# Antibody substitutions against a Novosphingobium DUF1330 protein

The target was a DUF1330 domain-containing protein from Novosphingobium: MASYVLSMMNKHDLAKYGEYMAQGFVSLEGLPFEVVVGENLETLEGTAPGSSVVLMKFPDKDAAMKWYRSEAYQKAIPIRHQAAETIFAVHFTDDQ

The starting antibody Fv, numbered sequentially along each chain, was: VH: EVQLVQSGRGLVRPGGSLRLSCAASGFTDIYHWDSWVRQGPGMGLEWVSTISFNNPLTYYVDSVKGRFTISRDNSKDTLFLHMTSLRAEDTAVYYCAKIRFRPFVPEGIDSWGQGTLVTVSS VL: DIVMTQSPSTLSASVGDRVTITCRASQSIYSYLAWYQQKPGKAPKLLMYKASNLYTGVPSRFSGSGSGTEFTLTISSLQTDDFATYYCQKLNGPPFTFGPGTKVEIK

Computed backbone of the complex, before any changes:
């Protein structure tokens, strides 16, 4: 089953976020994934606590967790925390 | 919209050096990496080099490693290619380019400079 | 390194024809492929990104498909503006290699 990692954030240091994205690229080189990015959110209902979303899709949970817990991606996380307020980062599957 | 303006043409002898420049108008953008792409006379496109945004990763095609250096001045939004030990086969039109980059993958080059002709001949 | 090929190298077609251009990678590049159009004396223009996404402002007669090792660019009804050379580029990781190109000529 496909696995997803969804994150929402408020960026406050764009140069630092660029560094995060570069380290993220290094962590994902050669891996199977898809990504969707939202930067111009339109609130339809309720309150959106962040202004940026990233949705990643992996073949399965093992692939997603291997990436997320990899040394290469773990190095990127402190950079993201310096660059942005991370509202949440969650994993889910298209399950029943 | 981003516009890329390149320096004029270069004529250089084999073994010589040249620095290309490419000025962007309108922004510094974390969602773009910068590249050089060249095209020899009557030839297809050849990727030369790419530099990431800030604290850069740099990548080169094998044929130019050790001879070419990509760099960027973020305060002036200007991309450079410093070329040394030039050879006849480096003769080409050199395009600066911006690769659209979304976390965490390059998607494609969505802005191109007008091209700079570099001729390496005796 | 991953080798990129394109077929055909040259294609003759008439206005109104359906045109299909193929790009192949020697190893999987997943969906990380872009397509470009180039006319003589001009810089290339982006047509498609991530194999199947139409770039903004590109006419809807262009479409892309494929994943893994085989990709196609289709022009559903060729127009006079579409006579050009078309390149694919792999973007799954460096080197960001271009295919050798497919020239679409007037028949």
């Amino acid at each position: 089953m496909a696995s997803y990692v969804l994150s929402m954030m408020n960026k406050h240091d764009l140069a630092k976020y660029g560094e995060y994205m570069a380290q993220g690229f290094v962590s994902l080189e050669g891996l199977p994934f898809e990504v969707v990015v939202g930067e111009n959110l339109e609130t339809l209902e309720g309150t959106a606590p962040g202004s940026s979303v990233v949705l990643m899709k992996f073949p399965d949970k093992d692939a997603a967790m291997k990436w997320y817990r990899s040394e290469a991606y773990q190095k990127a996380i402190p950079i993201r925390h310096q660059a942005a307020e991370t509202i949440f980062a969650v994993h889910f599957t298209d399950d029943q | 919209e981003v516009q890329l303006v390149q320096s004029g043409r270069g004529l250089v002898r084999p073994g010589g050096s040249l620095r290309l420049s490419c000025a962007a108008s309108g922004f510094t953008d974390i969602y773009h990496w910068d590249s050089w792409v060249r095209q020899g006379p009557g030839m297809g496109l050849e990727w030369v080099s790419t530099i990431s945004f800030n604290n850069p990763l740099t990548y080169y095609v094998d044929s130019v490693k050790g001879r070419f250096t990509i760099s960027r001045d973020n305060s002036k939004d200007t991309l450079f290619l410093h070329m040394t030990s030039l050879r006849a086969e480096d003769t080409a039109v050199y395009y600066c380019a911006k690769i659209r980059f979304r976390p965490f993958v390059p998607e494609g080059i969505d802005s191109w400079g007008q091209g700079t002709l570099v001729t390496v001949s005796s | 390194d991953i080798v990129m090929t394109q077929s055909p190298s040259t294609l003759s077609a008439s206005v109104g024809d359906r045109v299909t251009i193929t790009c192949r990678a020697s190893q999987s590049i997943y969906s990380y492929l872009a397509w470009y159009q180039q006319k003589p004396g001009k810089a290339p223009k982006l047509l498609m990104y991530k194999a199947s996404n139409l770039y903004t402002g590109v006419p809807s007669r262009f479409s892309g498909s494929g994943s893994g090792t085989e990709f196609t660019l289709t022009i559903s009804s060729l127009q006079t503006d579409d006579f050009a050379t078309y390149y694919c580029q792999k973007l799954n990781g460096p080197p960001f290699t271009f295919g050798p190109g497919t020239k679409v000529e007037i028949k």

All structures and binding outcomes were computed by a model rather than measured.

Round 1. The first variant carried arginine in place of heavy Tyr31 and tyrosine in place of heavy Phe101. The predicted verdict was a severely impaired binder. Tyr31 had hydrogen-bonded to target Lys11 and Glu39, while Phe101 had rested against target Met21 and Phe25. The variant could not be placed reliably on the target. A positive charge near Lys11 or a hydroxyl on a hydrophobic surface might have been responsible, but the two were not separated.

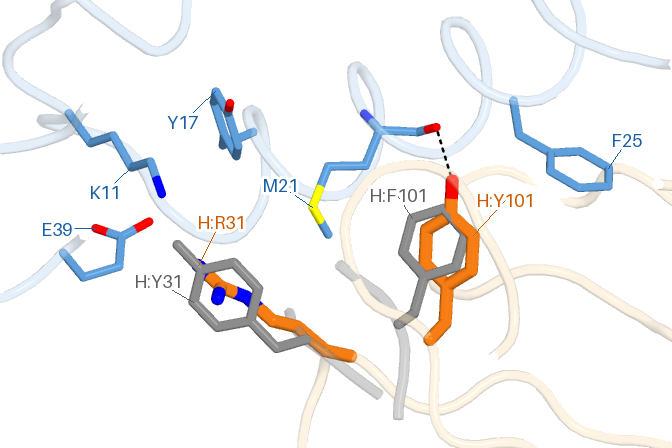
Arginine in place of heavy Tyr31 and tyrosine in place of heavy Phe101 near target Lys11, Met21, Phe25 and Glu39, with old side chains gray, new ones orange and target residues blue. In every panel, a dashed line is a polar contact in that particular model; a bond that most other predictions lack is treated as absent in the text.

Round 2. The predicted affinity with aspartate in place of heavy Tyr31 roughly equalled that of the current lead, still the starting antibody. The short acidic side chain made no lasting contact, giving up the hydrogen bonds to target Lys11 and Glu39 and the packing against Met21. Tyr31 therefore seemed less important than its contacts implied. The lead was unchanged.

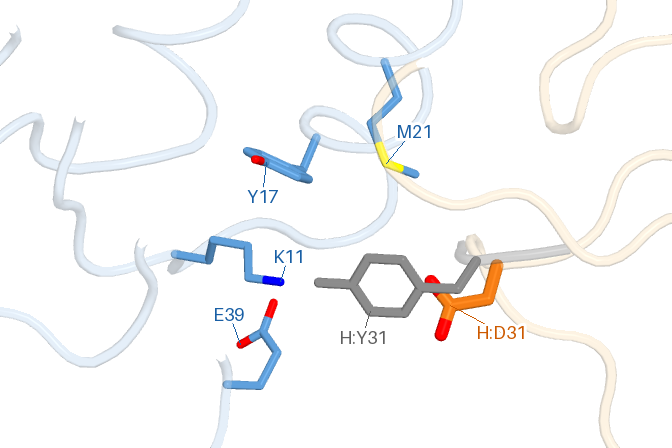
Aspartate in place of heavy Tyr31, with target Lys11, Tyr17, Met21 and Glu39.

Round 3. For tyrosine in place of heavy Phe104 and valine in place of heavy Pro106, the computed binding call was essentially no change. Phe104 had nestled among target Tyr20, Met21, Gly24, Leu28 and Met56. Tyrosine kept most of that packing and added a hydrogen bond to Tyr20, but valine only grazed target Phe25, which proline had lain against. Heavy Tyr59 gained contact with Phe25, while light Tyr30 lost its hydrogen bond to the backbone of target Gly30. Gains and losses may have cancelled, and neither substitution was kept.

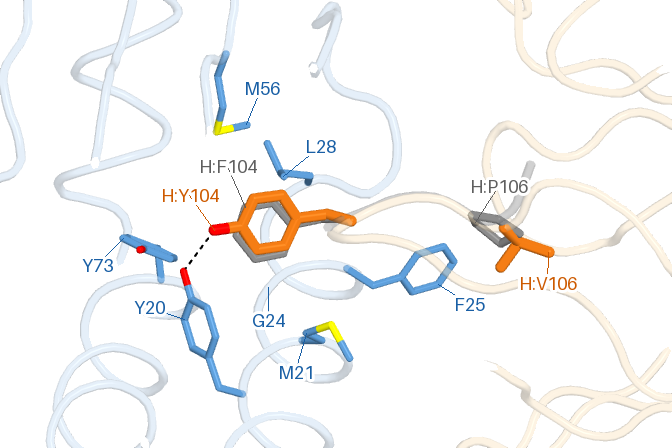
Tyrosine in place of heavy Phe104 and valine in place of heavy Pro106, with target Tyr20, Met21, Phe25, Leu28 and Met56.

Round 4. Asparagine in place of heavy Ile30 and phenylalanine in place of light Tyr32 were evaluated together and predicted to hurt binding. Ile30 had covered target Leu14, Tyr17 and Met21, whereas polar asparagine merely brushed Leu14 and Ala15. Phenylalanine still met target Phe33 but lacked the hydroxyl to bond with its backbone. The antibody also shifted, and light Tyr30 lost its backbone hydrogen bond to the target. Either substitution could have caused the decline, and both were dropped.

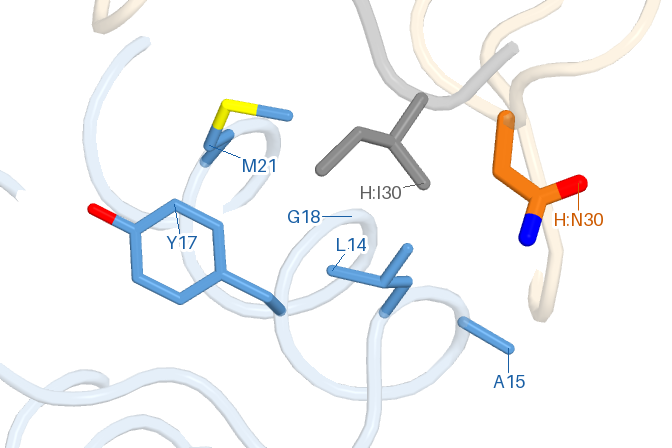
Asparagine in place of heavy Ile30, with target Leu14, Ala15, Tyr17 and Met21.

Round 5. The model estimated that proline in place of heavy Ile30 boosted binding. Proline kept only the contact with target Leu14, but heavy Tyr31 now reached target Tyr17, and heavy Asn54 formed a hydrogen bond to target Glu19. Because proline restricts the backbone, it may have held the first heavy-chain loop in a favorable shape while still offering Leu14 a small nonpolar surface. This variant became the current lead.

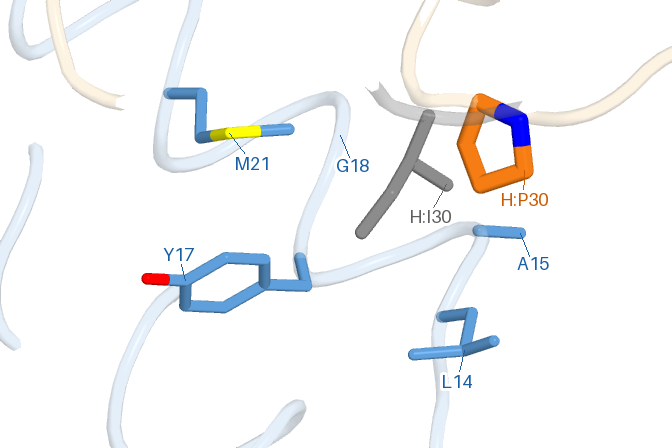
Proline in place of heavy Ile30, with target Leu14, Tyr17 and Met21.

Round 6. With aspartate in place of heavy Tyr59, the predicted verdict was a greatly weakened binder. In the current lead, the tyrosine ring had lain against target Phe25. The variant adopted a different pose, leaving aspartate in faint contact with target Leu14 and Ala15. A small charged group probably made a poor replacement for an aromatic ring beside this hydrophobic patch. Tyr59 was retained.

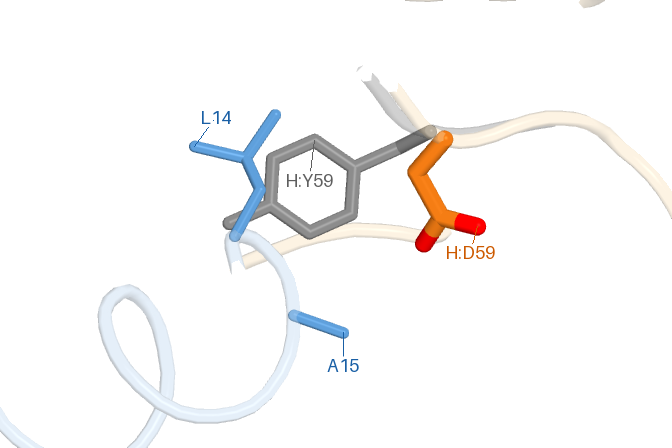
Aspartate in place of heavy Tyr59, with target Leu14 and Ala15 and the old binder superimposed on the new pose.

Round 7. The modelled affinity with tryptophan in place of heavy Pro30 trailed that of the current lead. Proline had touched only target Leu14, whereas tryptophan spread across Lys11, Leu14, Tyr17 and Met21, and heavy Tyr31 lost its contact with target Tyr17. The broader coverage brought no benefit, perhaps because the loop was better served by a compact, rigid residue. Proline stayed.

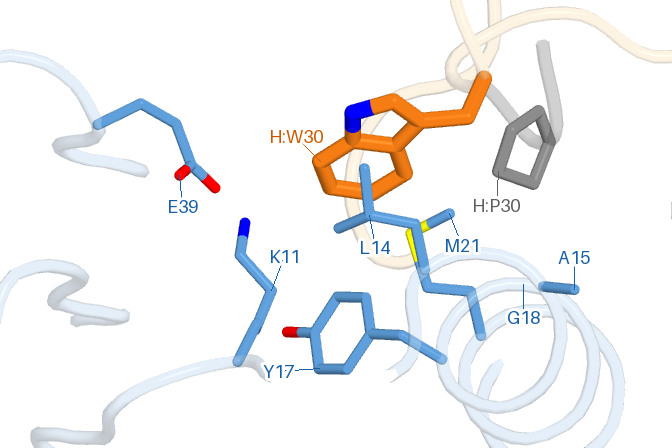
Tryptophan in place of heavy Pro30, with target Lys11, Leu14, Tyr17 and Met21.

Round 8. For alanine in place of heavy Leu57 and glycine in place of heavy Tyr59, the computed binding call was a large loss. Leu57 had sat against target Ala22 and Val26, and Tyr59 against Phe25, all on one helix. With both side chains cut back, the model found no dependable binding arrangement. The result agreed with round 6 in suggesting that Tyr59 mattered, although it left the share of Leu57 unknown. Both were retained.

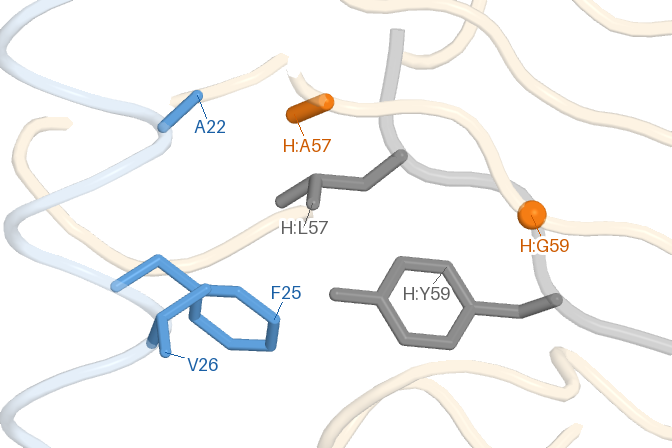
Alanine in place of heavy Leu57 and glycine in place of heavy Tyr59, with target Ala22, Phe25 and Val26.

Round 9. Glycine in place of heavy Asn55 and isoleucine in place of heavy Thr58 were evaluated next and, by prediction, neither helped nor hurt binding appreciably. Asn55 had only skimmed target Glu19, Thr58 had made no consistent contact, and neither replacement engaged the target. Heavy Asn54 lost its hydrogen bond to Glu19 at no evident cost, suggesting that this bond contributed little. The current lead stood.

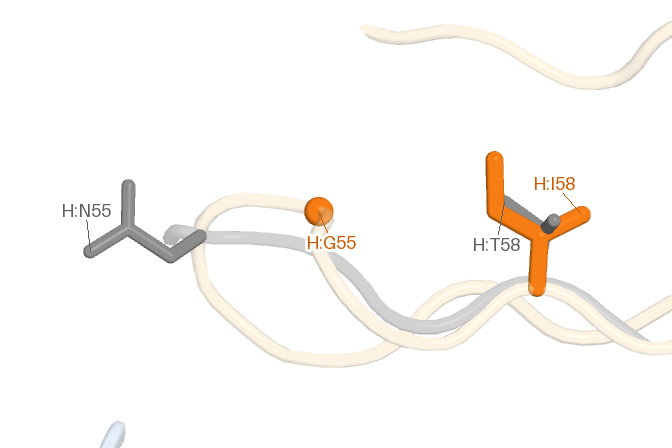
Glycine in place of heavy Asn55 and isoleucine in place of heavy Thr58, with the old binder superimposed on the new pose and no target residue near enough to draw.

Round 10. The model estimated that histidine in place of heavy Phe53 and tyrosine in place of heavy Asn55 left binding about the same. Histidine gave up the contact phenylalanine had made with target Ala15, while the larger tyrosine reached target Ala22 and Gln23. The bond from heavy Asn54 to target Glu19 disappeared again. The pair appeared to trade one peripheral contact for another and was not adopted.

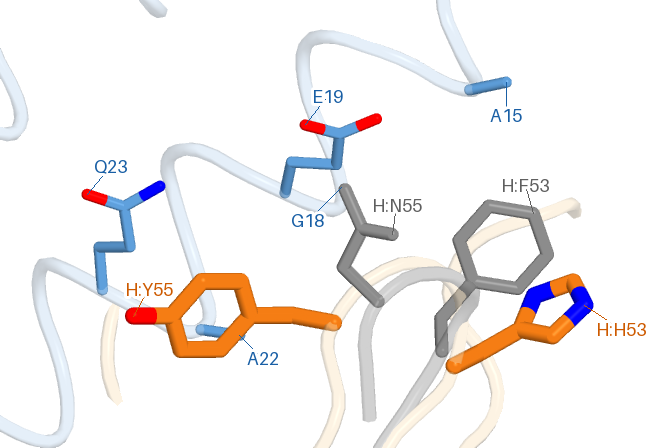
Histidine in place of heavy Phe53 and tyrosine in place of heavy Asn55, with target Ala15, Glu19, Ala22 and Gln23.

Round 11. With asparagine in place of heavy Phe53, the predicted verdict was a roughly equivalent binder. Asparagine lay against target Gly18 instead of Ala15, and heavy Asn54 once more let go of target Glu19. This single substitution suggested that position 53 did not need an aromatic ring, but it offered no advance on the current lead.

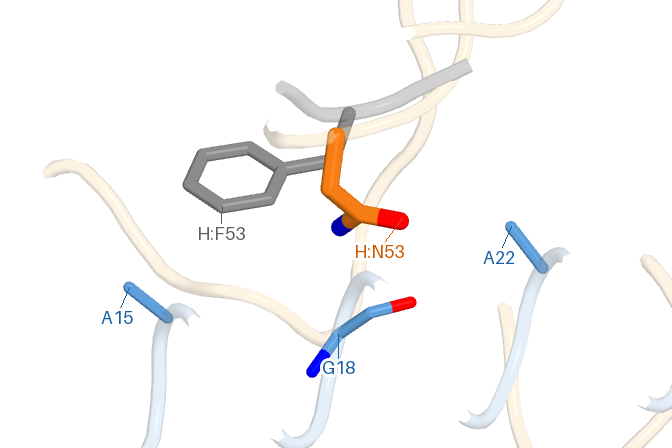
Asparagine in place of heavy Phe53, with target Ala15, Gly18 and Ala22.

Round 12. The predicted affinity with asparagine in place of light Tyr30 and histidine in place of light Tyr32 exceeded that of the current lead. Asparagine preserved the contact with target Pro32. Histidine, like the tyrosine before it, both leaned on target Phe33 and hydrogen-bonded to its backbone, a bond that phenylalanine could not make in round 4. Between them, light Ser31 gained a hydrogen bond to target Glu34. The smaller polar side chains may have let this loop settle against the target's loop and adjoining strand. The pair was carried forward, with neither substitution tested alone.

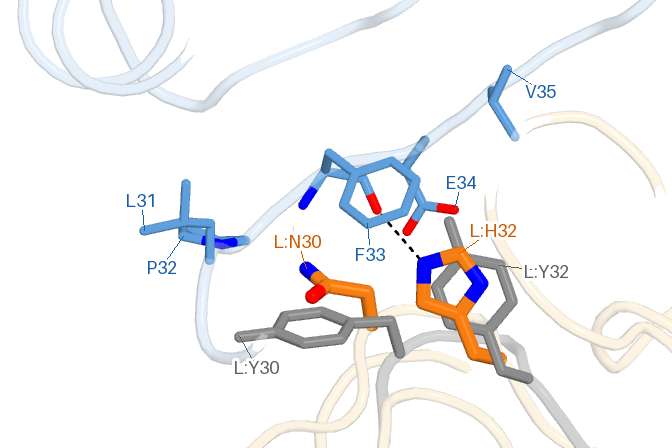
Asparagine in place of light Tyr30 and histidine in place of light Tyr32, with target Pro32, Phe33 and Glu34.

Round 13. For glycine in place of heavy Pro103 and leucine in place of heavy Pro106, the computed binding call was a gain. Pro103 had pressed against target Tyr17, Met21, Val37 and Val54, whereas glycine hardly engaged the target. Leucine maintained the contact with target Phe25. Heavy Phe101 newly reached target Ala22, heavy Val105 reached Val35, and light Asn30 bonded to the backbone of target Leu31. Meanwhile, heavy Tyr59 and light Pro94 withdrew from Phe25, and heavy Tyr31 from Tyr17. Removing both prolines may have freed the third heavy-chain loop to seat its hydrophobic side chains better. Both substitutions entered the current lead.

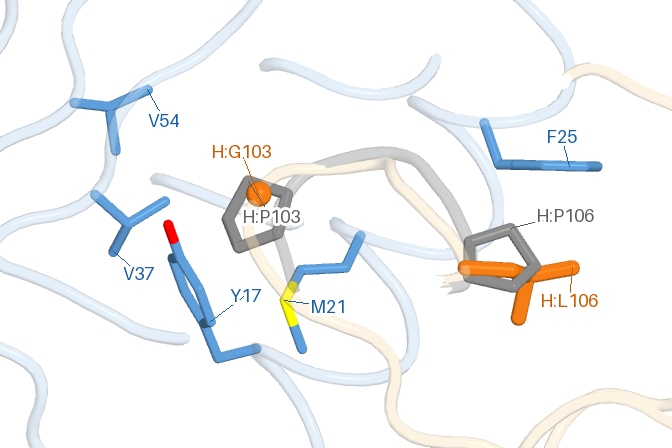
Glycine in place of heavy Pro103 and leucine in place of heavy Pro106, with target Tyr17, Met21, Phe25, Val37 and Val54.

Round 14. Phenylalanine in place of heavy Pro30 and methionine in place of heavy Leu106 were evaluated together and predicted to hurt binding. Phenylalanine added target Ala15 to the contact with Leu14, but methionine scarcely reached target Phe25, which leucine had covered. Light His32 also lost a hydrogen bond it made to target Glu34 in the current lead. The decline echoed that with tryptophan at heavy position 30, though looser packing at 106 could also have explained it. Neither substitution was kept.

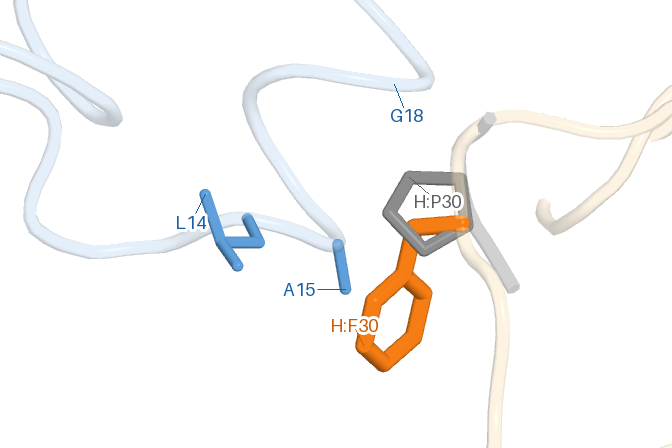
Phenylalanine in place of heavy Pro30, with target Leu14, Ala15 and Gly18.

Round 15. The model estimated that proline in place of heavy Phe101 and methionine in place of heavy Phe104 diminished binding. Proline held on to target Met21 but lost Ala22 and Phe25. Methionine occupied the same pocket as Phe104 and extended to target Trp67, while light His32 lost its hydrogen bonds to target Glu34 and the Phe33 backbone. Lost aromatic packing, a stiffened loop or the disturbed light-chain bonds could each have contributed. The current lead was retained.

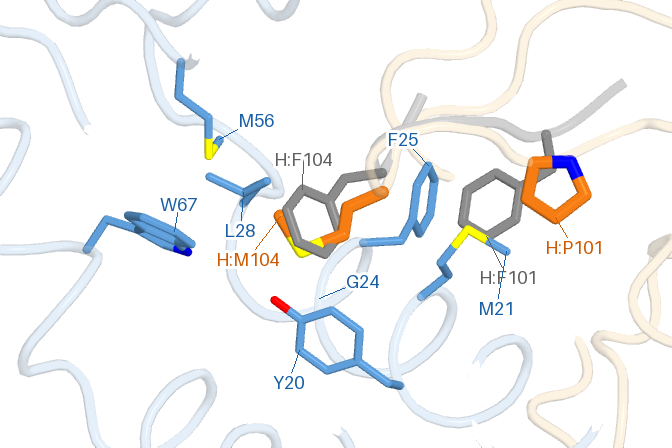
Proline in place of heavy Phe101 and methionine in place of heavy Phe104, with target Tyr20, Met21, Phe25, Leu28, Met56 and Trp67.

Round 16. With glutamine in place of heavy Phe53 and tryptophan in place of heavy Gly103, the predicted verdict was an impaired binder. Glutamine lost the contacts with target Ala15 and Gly18. Tryptophan filled the space beside target Lys11, Tyr17, Met21, Val37 and Glu39, but its neighbors rearranged. Heavy Tyr31 exchanged its bond to Lys11 for one to the target Leu14 backbone, heavy Pro30 left Leu14, and heavy Val105 left target Val35. Since position 53 had tolerated polar residues earlier, crowding by tryptophan seemed the likelier cause, though it was not isolated. The pair was rejected.

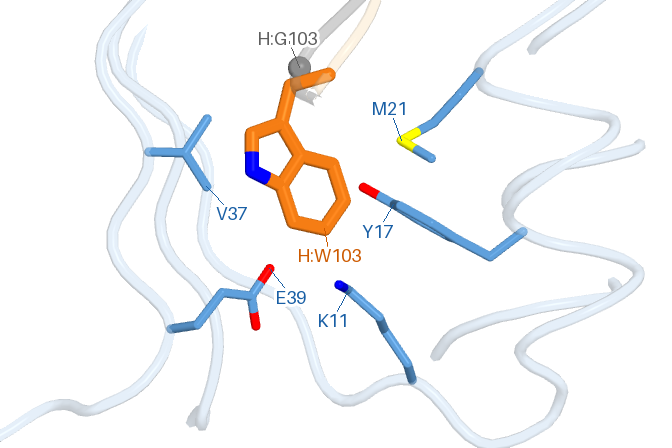
Tryptophan in place of heavy Gly103, with target Lys11, Tyr17, Met21, Val37 and Glu39.

The best design overall came from round 13 and carried heavy Pro30, Gly103 and Leu106 with light Asn30 and His32. It was predicted to bind far better than the starting antibody, with a confidently modelled interface.

Its sequence was: VH: EVQLVQSGRGLVRPGGSLRLSCAASGFTDPYHWDSWVRQGPGMGLEWVSTISFNNPLTYYVDSVKGRFTISRDNSKDTLFLHMTSLRAEDTAVYYCAKIRFRGFVLEGIDSWGQGTLVTVSS VL: DIVMTQSPSTLSASVGDRVTITCRASQSINSHLAWYQQKPGKAPKLLMYKASNLYTGVPSRFSGSGSGTEFTLTISSLQTDDFATYYCQKLNGPPFTFGPGTKVEIK

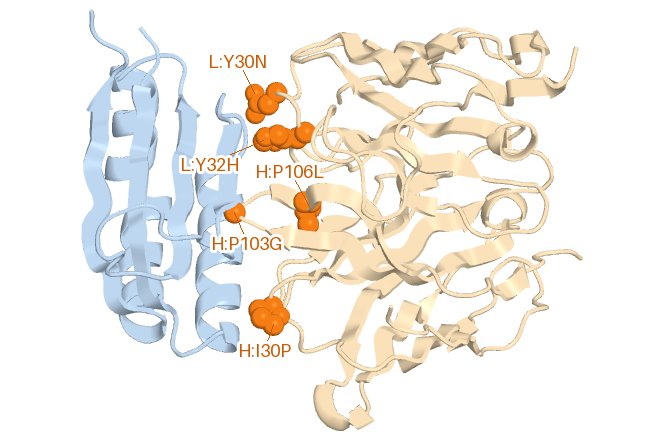
The final complex, with the target pale blue, the binder pale orange and side chains differing from the start as orange spheres.

Against this target, the predictions favored hydrophobic coverage of the helix bearing Met21, Ala22 and Phe25. Heavy Trp33, Leu57, Phe101 and Leu106 supplied it along with light Phe96, while heavy Phe104 filled the pocket lined by target Tyr20, Gly24, Leu28 and Met56, and heavy Val105 met target Phe33 and Val35. Along target Leu31 to Val35, the predictions favored hydrogen bonding to the backbone and to Glu34, provided by light Asn30, Ser31, His32 and Lys50. They also favored a compact, rigid proline at heavy 30 and a flexible glycine at heavy 103, the latter paired with Leu106.

Heavy positions 31, 53, 55 and 58 tolerated some changes without predicted gain. The predictions argued against large aromatics at heavy 30 and against replacing heavy Tyr59 with a small or charged residue, even though its direct contact was absent from the final design. Less certainly, since these came from paired substitutions, they disfavored bulk at heavy 103, replacing heavy Phe101 and removing the hydrogen-bonding group at light 32.